The starting design was a nanobody set against a Mesorhizobium VapC family toxin from a type II toxin-antitoxin system, with all three CDRs in contact. All structures and outcomes here were computed rather than measured, and real binding may differ.

Target: MVDSSVALNWVMPDEDRALTEDLMDIVATTGAVVPALFRIEVGNSLLMGARRKRIEDGYIHEALDLIGQLPLRVDKSGADYIWDTTIDLAAAYGLTLYDATYLESAIRLELPLATLDAGLARAAKLAGVPSPWPQQHV

Starting nanobody: QVQLVESGGGLVQAGGSLRLSCAASGFTYPIALMAWYRQAPGKEREWVAAIIVSSGSTKYADSVKGRFTISRDNAKNTVYLQMNSLKPEDTAVYYCYVLSEKYYWGQGTQVTVSA

Numbering is sequential along each chain and follows no antibody scheme. The binder's A32, in CDR1, rested on the target's helical I26 and T29. Its neighbour L33 joined A50, I52 and K59 of CDR2 around the target's W133, in a loop near the C terminus, while I52 also reached the target's D22 and I26. Framework W47 lay against target P134. In CDR3, Y97 met target P130, L99 met target P112 and P132, and K102 formed a salt bridge with target E110. The binder's Y103 stretched across the target's E110, L111, P112 and P130, with a hydrogen bond between its backbone and that of E110.

Trial 1 combined A50->G in CDR2 with Y97->K in CDR3 and scored far below the starting design, which remained the incumbent, the best design so far. The variant could not be placed reliably, so any explanation rests on the old contacts. Glycine removed the methyl group that had touched target W133, and lysine put a flexible, charged chain where a ring had met target P130. Either loss could have mattered.

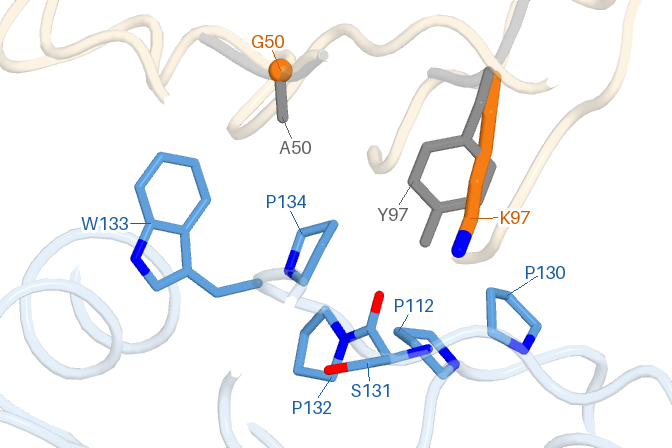
Y97->K and A50->G laid onto the earlier pose near target P130 and W133, with old side chains gray, new ones orange and target residues blue. The close-ups each come from a single predicted structure, whose polar contacts are dashed; a bond that most other predictions lack is treated as absent in the text.

In trial 2, S100->G and Y103->F, both in CDR3, brought computed binding down. Position 100 only grazed target T30 before and after. Phenylalanine kept the tyrosine's packing partners, but the backbone hydrogen bond to target E110 disappeared. The deleted hydroxyl had not made that bond, so the loss suggested a small movement of the loop, caused by the altered ring or the more flexible glycine.

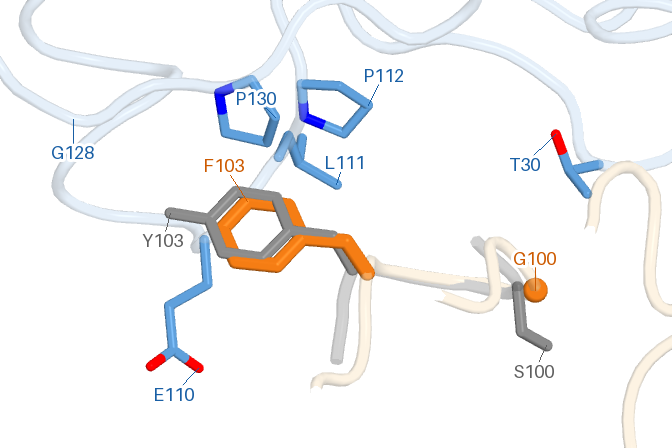
Y103->F and S100->G, with target T30, E110, L111, P112 and P130.

Trial 3 paired I51->H in CDR2 with Y103->V, and the result was expected to be a much weaker binder. No dependable pose emerged. A short, branched valine probably could not cover the target surface from E110 to P130 as the ring had. I51 had scarcely reached target W133, but a polar histidine there might also have disturbed the nanobody's own packing.

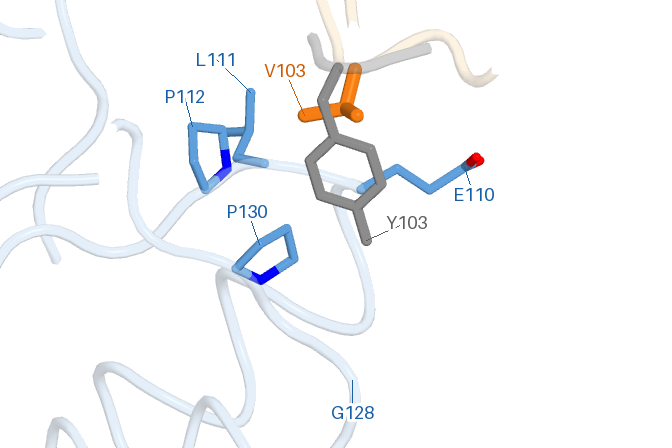
Y103->V beside target E110, L111, P112 and P130.

Trial 4, S57->K in CDR2 with S100->A, scored above the incumbent. The short S57 had only brushed the target's D22 and W133, whereas lysine lay against D22 and formed a salt bridge with it. A long, positive side chain suited this acidic stretch of helix. A100 stayed at the margin of target T30, making the new charge pair the likelier explanation, although the edits were not separated. Both were carried forward.

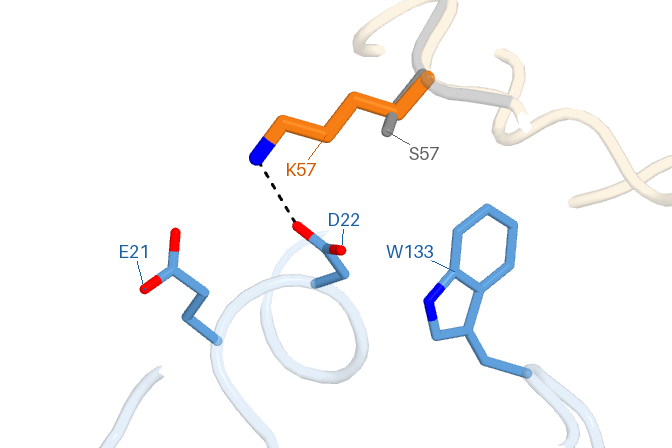
S57->K with target E21, D22 and W133.

With S55->N in CDR2 and A100->N, computed binding went down sharply in trial 5. The edited positions still made only glancing contact with target D25 and T30, respectively. Elsewhere A50 gained contact with target P134, but A32 left target I26, and target E110 lost both its packing with K102 and its backbone bond to Y103. The asparagines may have reshaped the loops, since their own contacts did not explain the drop.

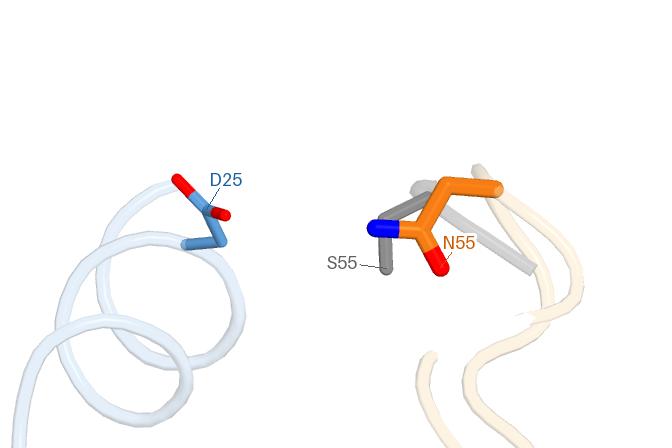
S55->N next to target D25.

Trial 6 introduced L33->M in CDR1 and Y103->H, giving what was expected to be a stronger binder. Leucine had touched only target W133, while the longer, unbranched methionine also reached target I26 and P132, bridging the helix and the C-terminal loop. Histidine preserved the tyrosine's packing and the backbone bond to target E110. Better filling of the hydrophobic space at 33 was a plausible cause, though histidine may have contributed. Both edits joined K57 and A100 in the new incumbent.

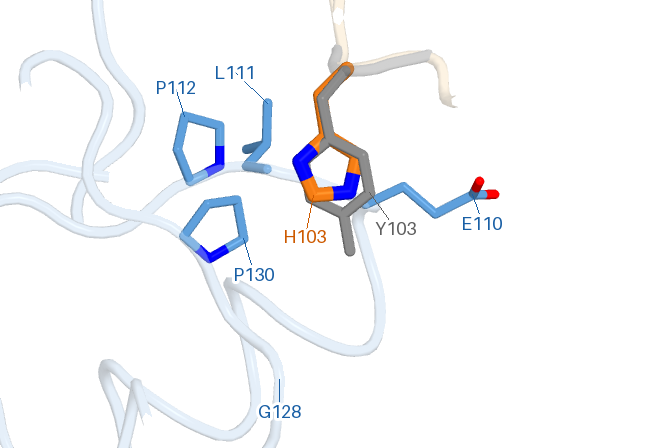
Y103->H against target E110, L111, P112 and P130.

The edits of trial 7, I51->A and Y97->I, scored far below that incumbent and left the pose uncertain. Isoleucine kept position 97 hydrophobic but lacked the flat aromatic face that suits a proline such as target P130. Alanine at 51, which had been nearly out of reach of the target, may instead have left a cavity beneath CDR2.

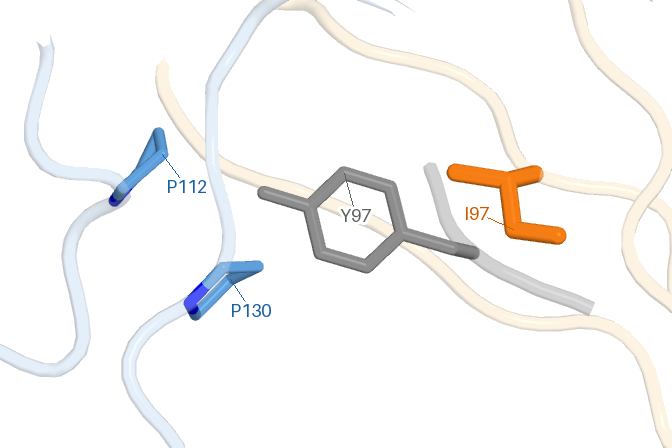
Y97->I with target P112 and P130.

Computed binding went down in trial 8, which made S54->L and T58->L in CDR2. L54 packed against target D25, which serine had hardly reached, while L58 found no consistent partner. Binder Y37 gained a hydrogen bond to the backbone of target S131, and K57 and K59 gained salt bridges to target E21 and D22, respectively. However, M33, A50 and I52 all came off target W133. The added contacts apparently did not repay the lost packing around the tryptophan.

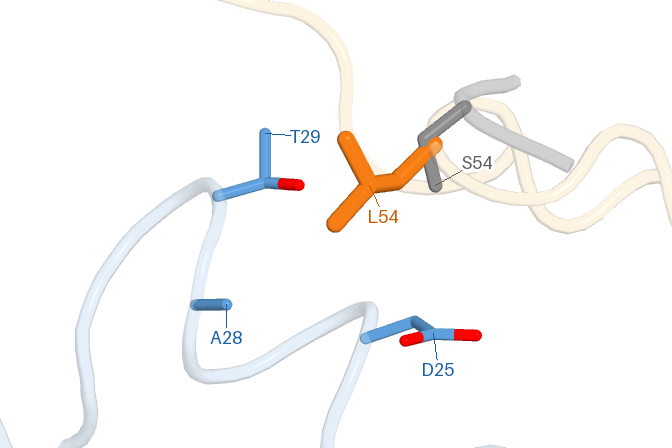
S54->L near target D25, A28 and T29.

Trial 9 put A100->N together with H103->F and was expected to give a far weaker binder. N100 remained peripheral to target T30. As in trial 2, F103 kept the ring's packing without the backbone bond to target E110, and as in trial 5, K102 stopped packing against E110. Either edit could therefore have unsettled CDR3. New salt bridges from E44 to target K125 and from K57 to target E21, and contact between A50 and target P134, did not compensate.

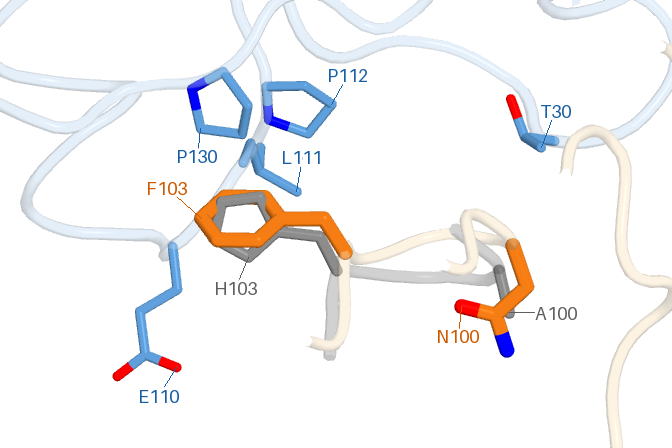
H103->F and A100->N, with target T30, E110, L111, P112 and P130.

In trial 10, A32->T in CDR1 and K59->Y in CDR2 sent computed binding far down. In the incumbent, K59 lay along the target's W133 and P134 and hydrogen-bonded to the P134 backbone. Tyrosine instead met target D22 and I26, and residue 32 moved from target I26 and T29 to T30. The whole binder shifted. Despite some new contacts, including W47 against target W133, M33 lost all of its packing partners. Extra bulk at either edited site may have forced this different seating.

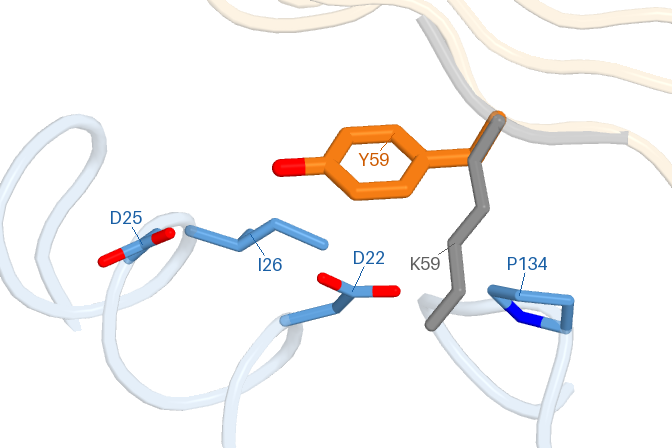
K59->Y with target D22, D25, I26 and P134, the old binder laid onto the new pose.

Trial 11, M33->W with A100->Q, scored far below the incumbent, and the variant had no trustworthy placement. A rigid indole may have been too large for the space that methionine occupied among the target's I26, P132 and W133. Glutamine also enlarged position 100 beside target T30, where both asparagine variants had fared badly, so neither edit could be singled out.

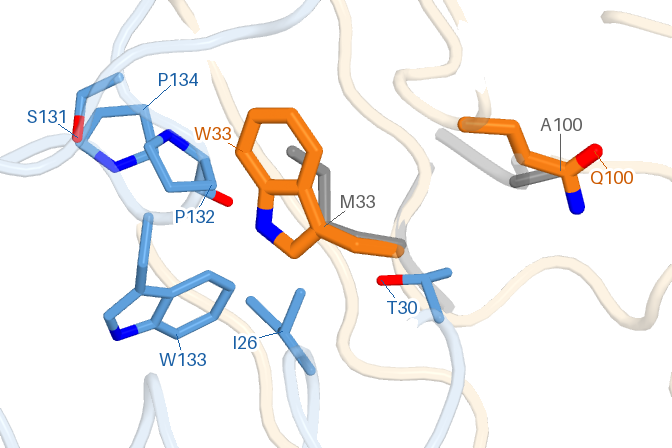
M33->W and A100->Q laid onto the earlier pose, with target I26, T30, P132 and W133.

After S55->T and K57->R in trial 12, computed binding was essentially unchanged. Arginine kept the packing and salt bridge with target D22, suggesting that either long, positive side chain could serve. Threonine made firmer contact with target D25 than serine had, with no evident net benefit. The incumbent stayed, with S55 and K57.

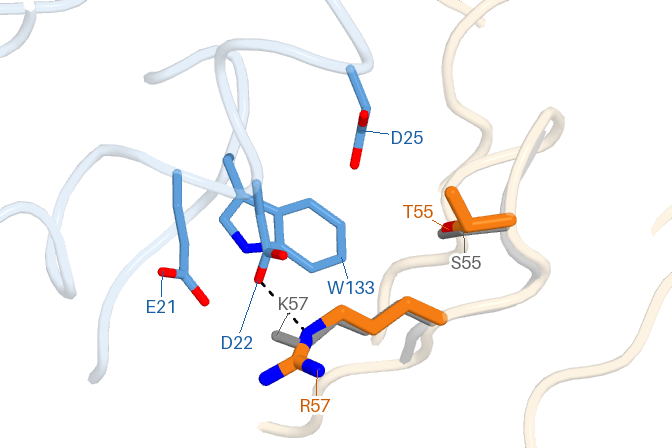
K57->R and S55->T beside target E21, D22, D25 and W133.

A much weaker binder was expected from trial 13, which made I52->R in CDR2 and A100->K. Its position on the target was unresolved. Arginine might seem a good partner for target D22, but I52 had also packed against the target's I26 and W133, where a bulky charged group would probably fit poorly. Lysine added length and charge near target T30, another possible cost.

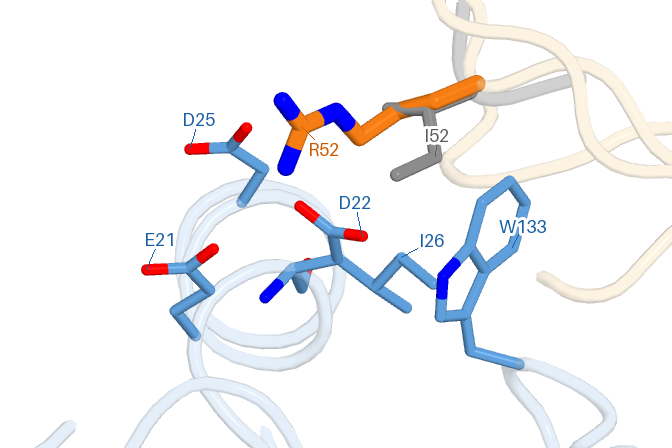
I52->R laid onto the earlier pose among target D22, D25, I26 and W133.

Trial 14 combined the reversal K57->S with K102->R in CDR3, and computed binding went down steeply, with no reliable pose to inspect. Serine could not keep the salt bridge to target D22. Yet the starting design had docked with S57, which cast some suspicion on R102 as well. Its broader charged group may not have fitted against target E110 as lysine had.

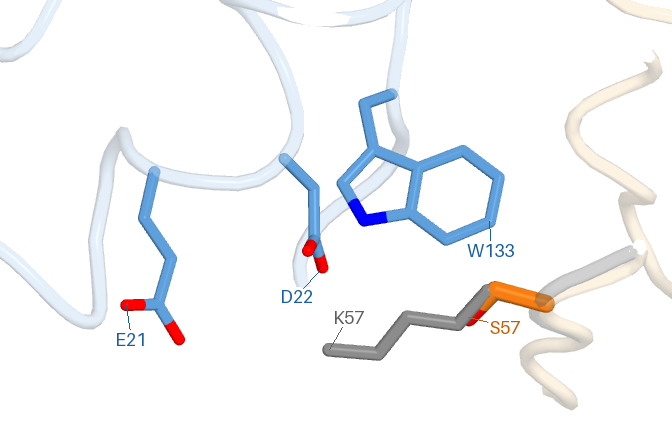
K57->S laid onto the earlier pose near target E21, D22 and W133.

I52->L and Y97->M, the edits of trial 15, scored far below the incumbent. Both new side chains were hydrophobic, but no convincing complex was predicted. Leucine branches at a different carbon from isoleucine, which could have altered the fit between target I26 and W133, and methionine gave up the ring against target P130.

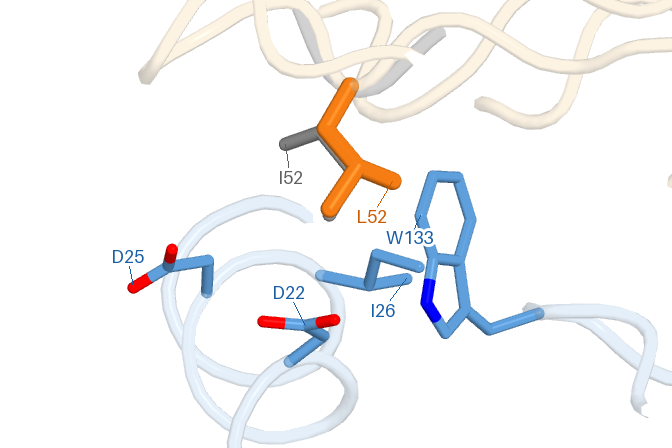
I52->L laid onto the earlier pose, with target D22, D25, I26 and W133.

Trial 16 paired Y97->M with S54->R, and computed binding again went far down without a settled pose. S54 had only skimmed target D25, whose charge should suit arginine. The edit shared with trial 15, removing the tyrosine against target P130, was thus the stronger suspect, although crowding by arginine could not be excluded.

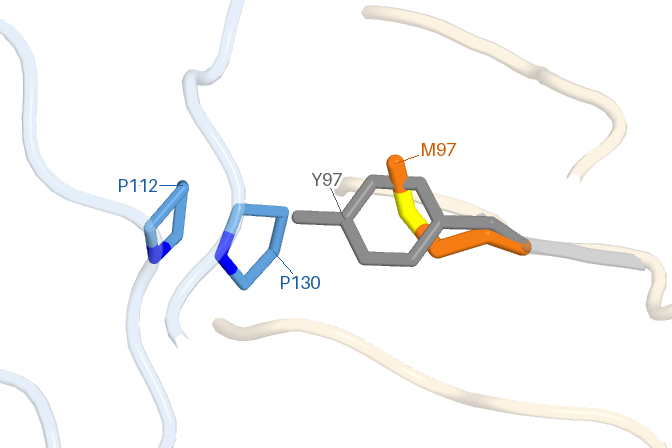
Y97->M laid onto the earlier pose beside target P112 and P130.

In trial 17, K59->V with Y97->D was expected to make a far weaker binder, and its placement was also uncertain. Valine could not supply lysine's side-chain reach or hydrogen bonding near target P134. Aspartate brought a negative charge to the nonpolar ring of target P130, where shedding its water would probably be costly.

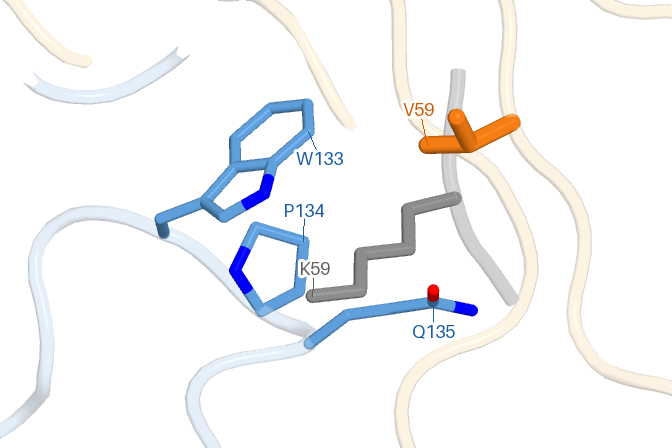
K59->V with target W133, P134 and Q135.

The best design overall came from trial 6 and carried L33->M, S57->K, S100->A and Y103->H. It scored far above the start, and its interface was predicted with confidence.

Final nanobody: QVQLVESGGGLVQAGGSLRLSCAASGFTYPIAMMAWYRQAPGKEREWVAAIIVSSGKTKYADSVKGRFTISRDNAKNTVYLQMNSLKPEDTAVYYCYVLAEKHYWGQGTQVTVSA

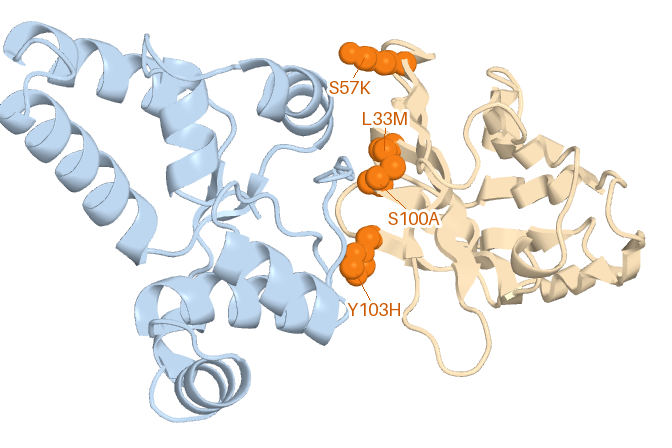
The whole final complex, with the target pale blue, the binder pale orange and the side chains that differ from the start as orange spheres.

For this target, the predictions favored close hydrophobic packing around its W133 and I26, supplied by a flexible M33, a branched I52 and small alanines at 32 and 50. Around that core they favored lysine or arginine at 57 for target D22, K102 for target E110, and K59 along target W133 and P134. Against the target's prolines they favored rings: Y97 on P130, supported by framework Y37 and W105, and histidine or tyrosine at 103, with its backbone bonded to target E110. Binder L99 on target P112, W47 on target P134 and D62 on target Q136 completed the surface.

Because the edits came in pairs, the things to avoid were patterns rather than isolated effects. Every variant that replaced Y97, changed I52 or put a side chain larger than serine at 100 scored far lower, as did those with bulky rings at 33 or 59. The predictions also gave no net reward for extra salt bridges at the rim when the packing on target W133 or the backbone bond to target E110 was lost.